A miniprotein binder for an FHA domain, substitution by substitution

The target is an FHA domain-containing protein from a Verrucomicrobiales bacterium: MFFLCIYKGKERMIEVERRQIIIGRPSSSLGHPDLNLQPDKNVSRRHARIFLKDGCYWIEDLGSRLGVLVNGLRVKDPRRVTFGDRILIGRTEVRMVSTELQK

The starting design is a helical minibinder of 93 residues: SKKESKKKQKELKKKLNEILKKHKPKLSEKELNRAYNIIDDLFSDEFEEVVKAKGKLGKKLKEYAEKIIDALYRGDFKEALKLADKYYEILDN

Predicted complex (target, then binder):
Amino acid sequence: MFFLCIYKGKERMIEVERRQIIIGRPSSSLGHPDLNLQPDKNVSRRHARIFLKDGCYWIEDLGSRLGVLVNGLRVKDPRRVTFGDRILIGRTEVRMVSTELQK
Amino acid sequence: SKKESKKKQKELKKKLNEILKKHKPKLSEKELNRAYNIIDDLFSDEFEEVVKAKGKLGKKLKEYAEKIIDALYRGDFKEALKLADKYYEILDN
């Protein structure tokens, strides 16, 4: 799966191939996240996770300082997320990108 | 000495992580992750720079950091998380 990450007007495309994707910053105690959002210091080390359950992608806030927003709405409990949803983590916008439509 | 101080900091961080792990069944996943995030921030290499950069407020940050560590050591995780909210309020302003 690919993630489009937009921080301070700069776009990055990051490939992550896992069923559960930890989003955050590197931690000496907890290790490296699967989706590393450095240099955004507003992102917690263990910020959020995206996971596949029952054929759907879900997002969960892991106890972050600033929370997680999906399309402007705060995520309190795990909720469905799909391609094209605008996910805000710190000051970074994250979108899941389908590669099946891009050949 | 700086070597001795760094060694004591590493030992304290390890002890706090052990205490947190022991109390894992009593904490929600969110609370546990928040506590680990706080411990990493307070023991990070950038902590001293953050305290110095805040001037007078840096003393207050250091006082809250000490209170958070003490609460964690006592196993009072609800108080530690409450103190952390105040710590980050100062840091983010």

The site lies mostly in the target's loops. These carry basic residues (Arg25, Lys41, Arg45, Arg46 and Arg65), a run of serines (Ser27 to Ser29), and Leu30, Leu62 and Gly63. Strands contribute Arg49, Glu60 and Asp61. All structures and binding effects described here are computed, not measured in a laboratory. Each mutant is made from the best design so far, the current lead, and compared with it.

Mutant 1. The predicted effect of asparagine 17 to valine, in binder helix 1, is about neutral. Neither this mutant nor the starting design can be placed reliably on the target, so there are no contacts to compare. The starting design remains the current lead.

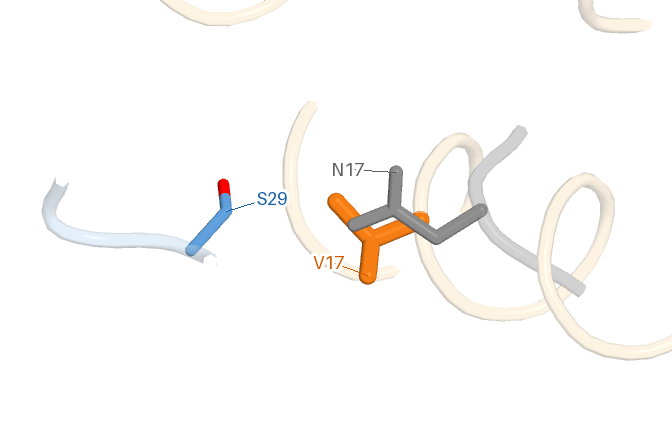
Asparagine 17 to valine near target Ser29, with the old side chain gray, the new one orange and the target blue. Dashes in these pictures mark polar contacts in a single prediction; only those that persist from model to model count as bonds in the text.

Mutant 2. The model suggests that aspartate 41 to glutamate, with leucine 57 to glutamate, raises affinity. A credible bound arrangement now emerges, in which binder Glu41 in helix 2 grazes target Arg45, while binder Glu57 in helix 4 makes no lasting contact. Extra negative charge may suit this basic site, but neither substitution can be credited alone. Both are carried forward.

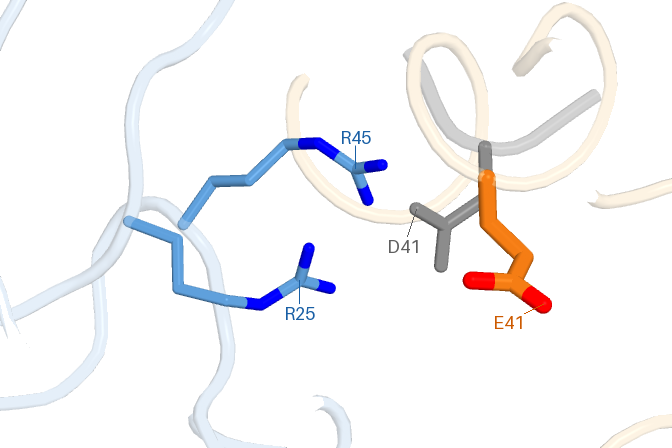
Aspartate 41 to glutamate, with target Arg25 and Arg45.

Mutant 3. The prediction for alanine 84 to glutamine, in binder helix 5, is favorable. Neither side chain touches the target consistently, so the contacts do not explain the gain. This mutant becomes the current lead.

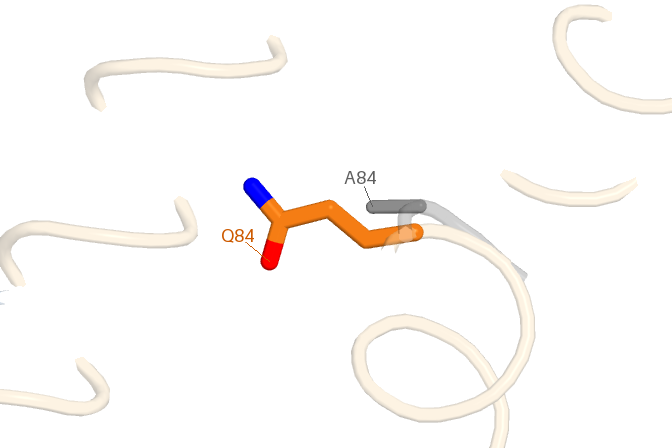
Alanine 84 to glutamine, with no target residue near enough to draw.

Mutant 4. With glutamate 29 to tryptophan, in binder helix 2, predicted binding worsens sharply. Binder Glu29 forms a salt bridge with target Arg49, despite lying near the like charge of target Glu60. Tryptophan is bulky and cannot supply that ion pair, which may be why the mutant has no dependable placement. Glu29 stays.

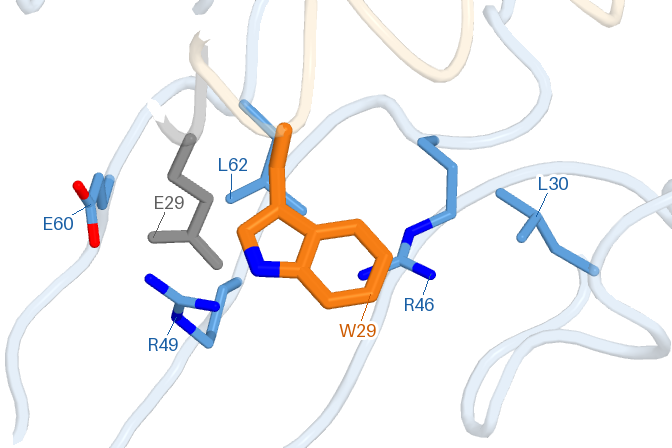
Glutamate 29 to tryptophan, overlaid on the earlier pose, with target Arg46, Arg49 and Glu60.

Mutant 5. The computed effect of aspartate 92 to asparagine, in binder helix 5, is favorable. A salt bridge to target Arg65 gives way to a hydrogen bond and packing against the same residue. Elsewhere, binder Glu46 gains a salt bridge to target Arg45, and binder Asn33 loses a hydrogen bond to the backbone of target Leu62. The benefit could come from the amide's fit or from this wider adjustment. Asn92 joins the current lead.

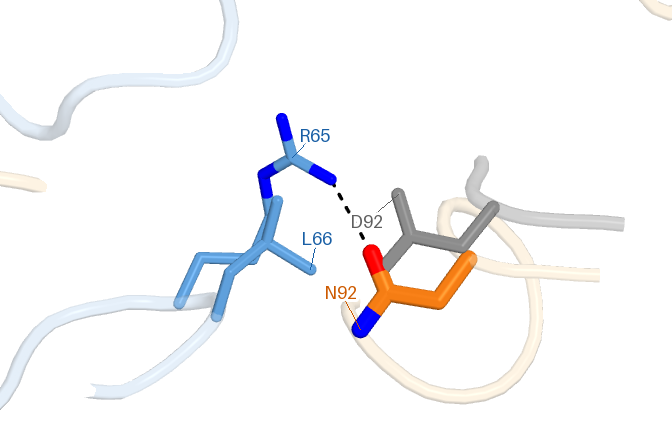
Aspartate 92 to asparagine, with target Arg65 and Leu66.

Mutant 6. The model suggests that glutamate 29 to lysine, with tyrosine 88 to leucine, leaves affinity far lower. The first puts a positive charge where the binder pairs with target Arg49. The second removes a helix 5 aromatic ring that rests against target Arg65. Either could explain why the binder no longer docks convincingly, and neither is kept.

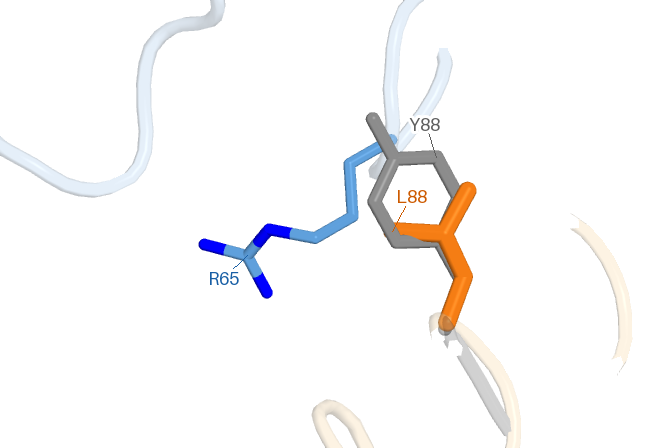
Tyrosine 88 to leucine, overlaid on the earlier pose, with target Arg65.

Mutant 7. For lysine 30 to leucine, in binder helix 2, the prediction is unfavorable. The lysine lies against target Gly63, whereas the leucine meets target Leu62. Pairing two leucines looks attractive, but binder Glu29 loses its salt bridge to target Arg49, binder Asn33 its packing against target Arg46, and binder Asp40 its hydrogen bond to the backbone of target Ser29. These losses probably outweigh the new contact, and Lys30 stays.

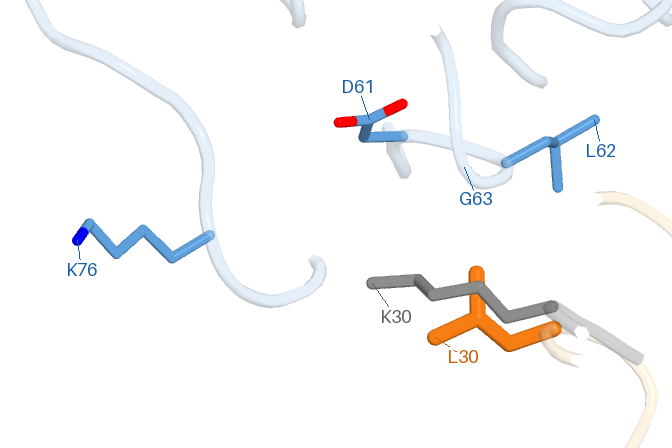
Lysine 30 to leucine, with target Asp61, Leu62 and Gly63.

Mutant 8. With aspartate 40 to histidine, in binder helix 2, modelled binding falls steeply. Binder Asp40 hydrogen-bonds to target Ser27, Ser28 and Ser29, including the Ser29 backbone, and sits against target Ser27 and Arg45. A compact carboxylate can accept several hydrogen bonds at once, which a histidine ring probably cannot match. The mutant's position on the target is uncertain, and it is dropped.

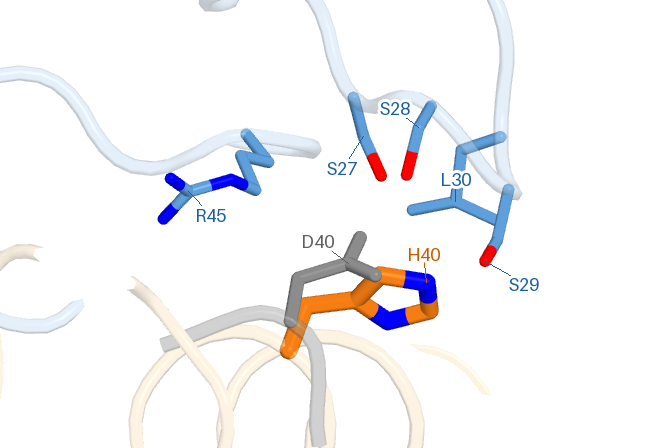
Aspartate 40 to histidine, with target Ser27, Ser28, Ser29 and Arg45.

Mutant 9. The predicted effect of aspartate 40 to lysine, with asparagine 92 to valine, is strongly detrimental. Lysine cannot accept hydrogen bonds from the target's serines and would bring positive charge near target Arg45, while valine's side chain cannot hydrogen-bond to target Arg65. No reliable complex emerges. Mutant 8 suggests that losing binder Asp40 could be enough, though the two effects are not separated here. The current lead stands.

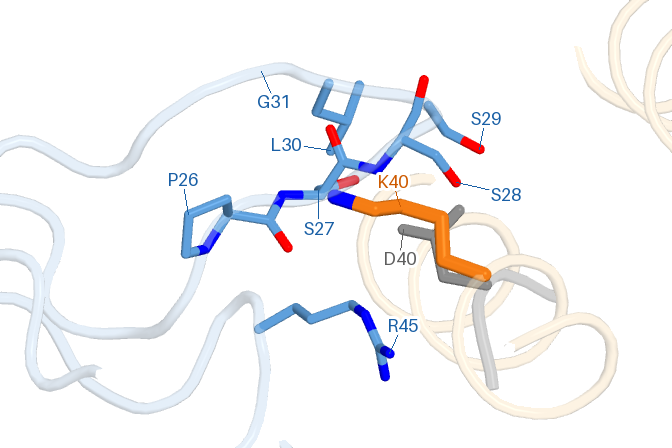
Aspartate 40 to lysine, overlaid on the earlier pose, with target Ser27 to Ser29 and Arg45.

Mutant 10. The model suggests that asparagine 17 to valine, tried on the current lead, leaves affinity higher. Binder Asn17 hydrogen-bonds to target Ser29, which valine only brushes, so the contacts offer no clear reason for the gain. The same substitution makes little predicted difference in mutant 1, a reminder that its value depends on the rest of the design. Val17 is carried forward.

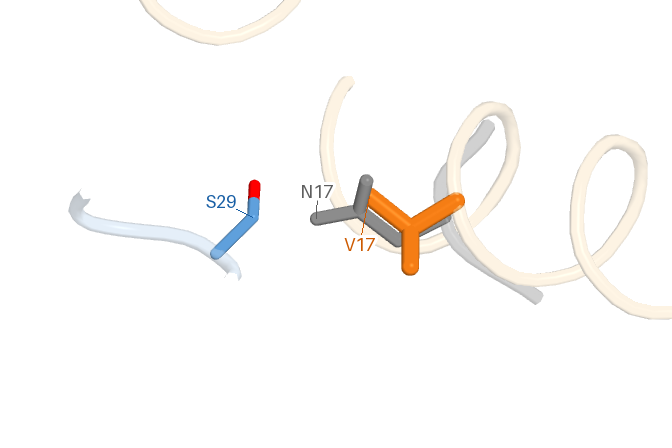
Asparagine 17 to valine, with target Ser29.

Mutant 11. The prediction for glutamate 41 to serine is unfavorable. Both side chains make only glancing contact with target Arg45, but the neighboring binder Asp40 loses its packing against target Ser27. Glutamate may help to seat that neighbor, perhaps because it favors a helix more than serine does. Glu41 stays.

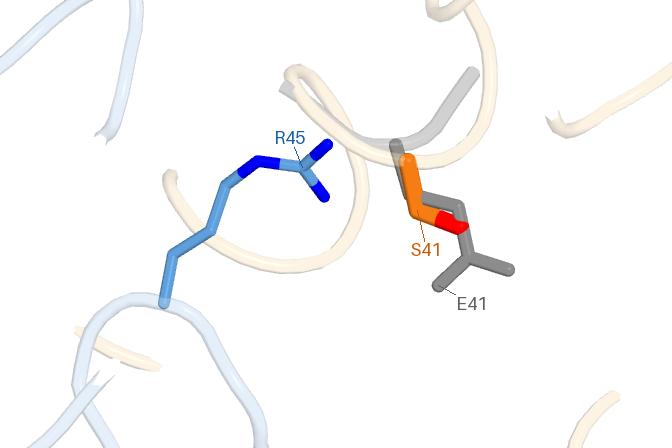
Glutamate 41 to serine, with target Arg45.

Mutant 12. With asparagine 33 to arginine and serine 44 to asparagine, expected binding worsens greatly. Binder Asn33, in helix 2, hydrogen-bonds to target Arg46 and nestles against it and target Leu62. Binder Ser44, in a loop, only skims target Arg45. A long cation beside target Arg46 is the likelier reason that no clear binding mode remains, but it is not tested alone. Both substitutions are discarded.

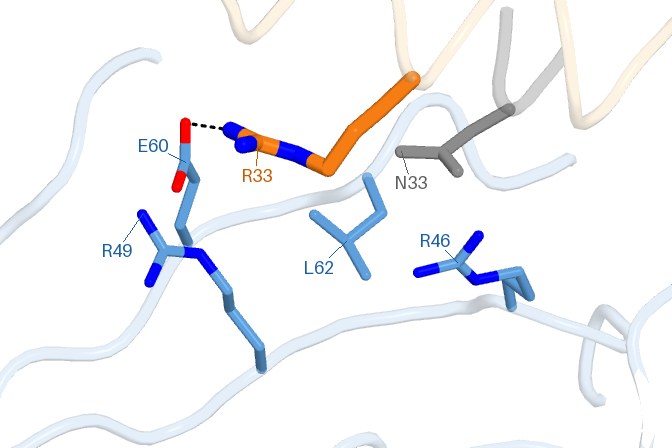
Asparagine 33 to arginine, with target Arg46, Arg49, Glu60 and Leu62.

Mutant 13. The computed effect of arginine 34 to tyrosine, with tyrosine 36 to isoleucine, is severely detrimental. In helix 2, binder Arg34 rests on target Gly63, and binder Tyr36 covers target Ser29 and Leu30. A rigid ring may fit poorly at the first position, and isoleucine may lack the reach for the second. The mutant cannot be positioned with confidence and is set aside.

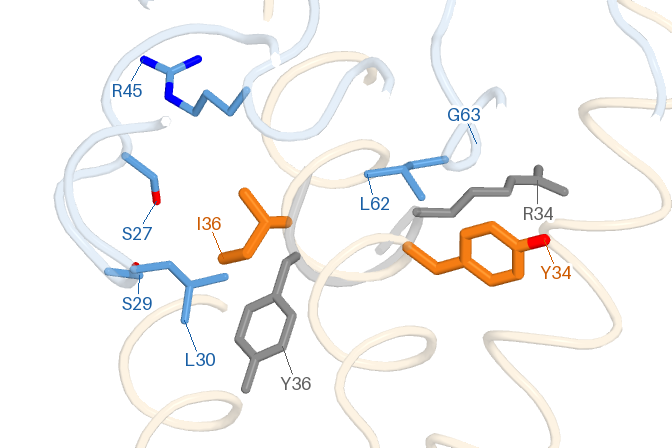
Arginine 34 to tyrosine and tyrosine 36 to isoleucine, with target Ser29, Leu30 and Gly63.

Mutant 14. The model suggests that asparagine 37 to arginine, in binder helix 2, leaves affinity much lower. Binder Asn37 lies against target Arg46 and hydrogen-bonds to its backbone. Such a close approach probably leaves little room for arginine, whose charge may also be repelled. No trustworthy placement is found, and Asn37 stays.

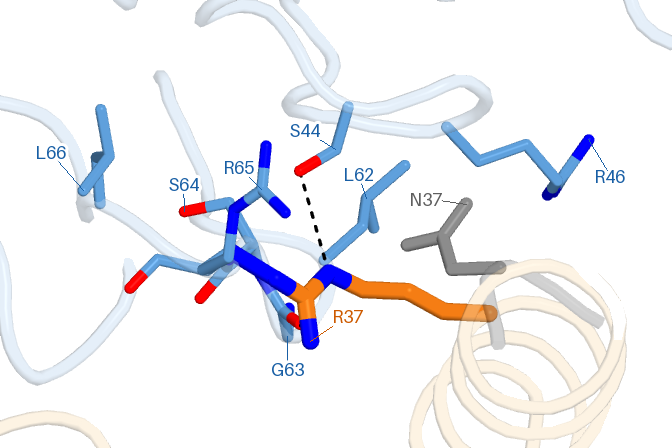
Asparagine 37 to arginine, with target Arg46, Leu62 and Arg65.

Mutant 15. For asparagine 37 to tryptophan, with leucine 91 to serine, the prediction is highly unfavorable. A large side chain again replaces the amide that reaches the backbone of target Arg46. In helix 5, serine removes most of the surface that binder Leu91 presents to target Arg65. Crowding, lost packing or both may explain the poorly defined complex. Neither substitution is kept.

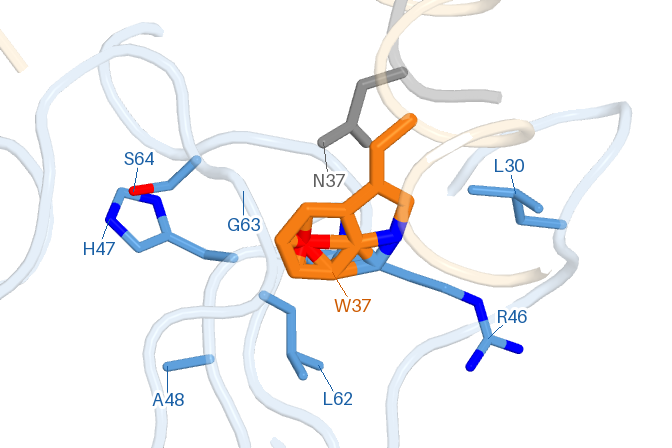
Asparagine 37 to tryptophan, with target Leu30, Arg46 and Leu62.

Mutant 16. With lysine 30 to phenylalanine and arginine 34 to valine, predicted binding deteriorates badly. Both original binder residues lean on target Gly63. Their long, flexible chains may follow this loop better than a ring or a short branched group can. The mutant has no convincing docked position, and the current lead is unchanged.

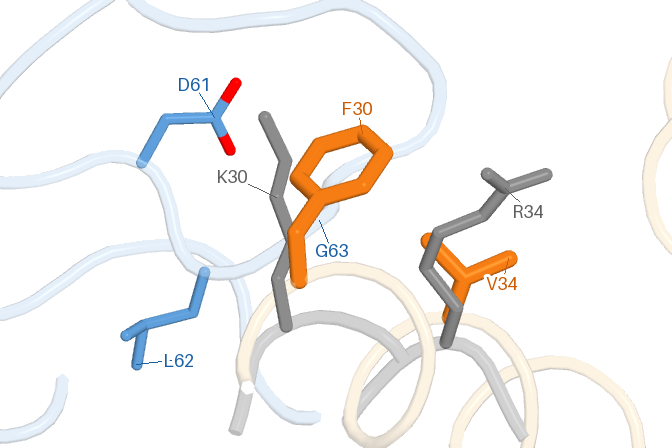
Lysine 30 to phenylalanine and arginine 34 to valine, with target Asp61, Leu62 and Gly63.

Mutant 17. The modelled effect of asparagine 92 to glutamate is detrimental. A salt bridge with target Arg65 replaces the hydrogen bond and packing. Together with mutant 5, this suggests that the neutral amide suits the position better than either acid, perhaps because an ion pair must repay the cost of shedding water. Asn92 stays.

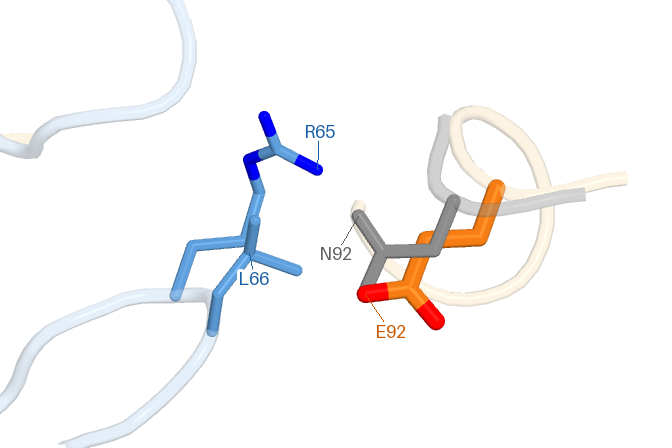
Asparagine 92 to glutamate, with target Arg65 and Leu66.

Mutant 18. The model suggests that glutamate 29 to glutamine, with glutamate 41 to isoleucine, leaves affinity far lower. The salt bridge to target Arg49 disappears, and binder Gln29 finds no stable partner. Binder Ile41 still just reaches target Arg45, while binder Asn33 loses its hydrogen bond to target Arg46. Since glutamine keeps glutamate's shape, the lost charge at binder position 29 is a plausible cause, though Ile41 may contribute. Neither is carried forward.

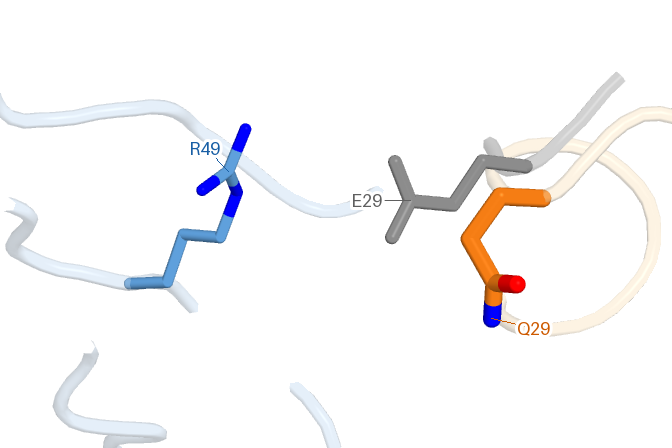
Glutamate 29 to glutamine, with target Arg49.

The best design overall is mutant 10: SKKESKKKQKELKKKLVEILKKHKPKLSEKELNRAYNIIDELFSDEFEEVVKAKGKEGKKLKEYAEKIIDALYRGDFKEALKLQDKYYEILNN

It combines asparagine 17 to valine, aspartate 41 to glutamate, leucine 57 to glutamate, alanine 84 to glutamine and aspartate 92 to asparagine. It is predicted to bind far better than the starting design, with a confidently modelled interface.

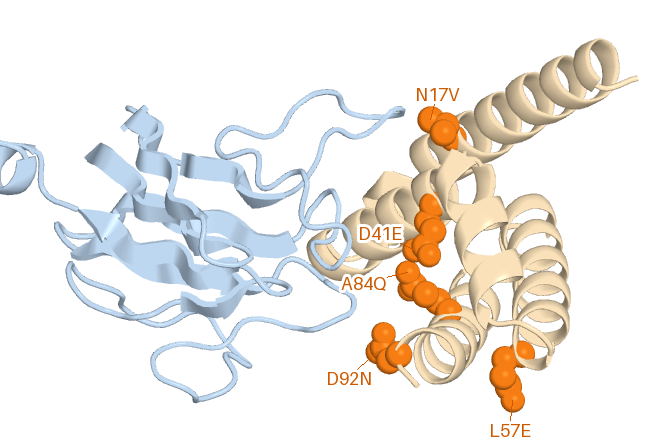
The final complex, with the target pale blue, the binder pale orange and side chains that differ from the start as orange spheres.

The predictions favor a binder whose helix 2 carries most of the interface. It needs a carboxylate at position 40 for the target's serine loop, and another at 29 for target Arg49. Small amides at binder positions 33 and 37 suit target Arg46. Long, flexible side chains at 30 and 34 lie against target Gly63, and an aromatic ring at 36 covers target Ser29 and Leu30, although 34 and 36 are tested only in double mutants.

Around that helix, binder Tyr88, Leu91 and Asn92 gather on target Arg65, with a neutral amide preferred at 92. Binder Glu46 forms salt bridges with target Arg25, Lys41 and Arg45, and binder Lys13 hydrogen-bonds to target Ser28, though neither is varied. Binder Val17, Glu41 and Gln84 are favored despite making little or no contact.

The predictions argue against placing positive or bulky side chains at binder positions 29, 33, 37 and 40, against hydrophobic replacements at 30, and against assuming that every target arginine is best met by an acid.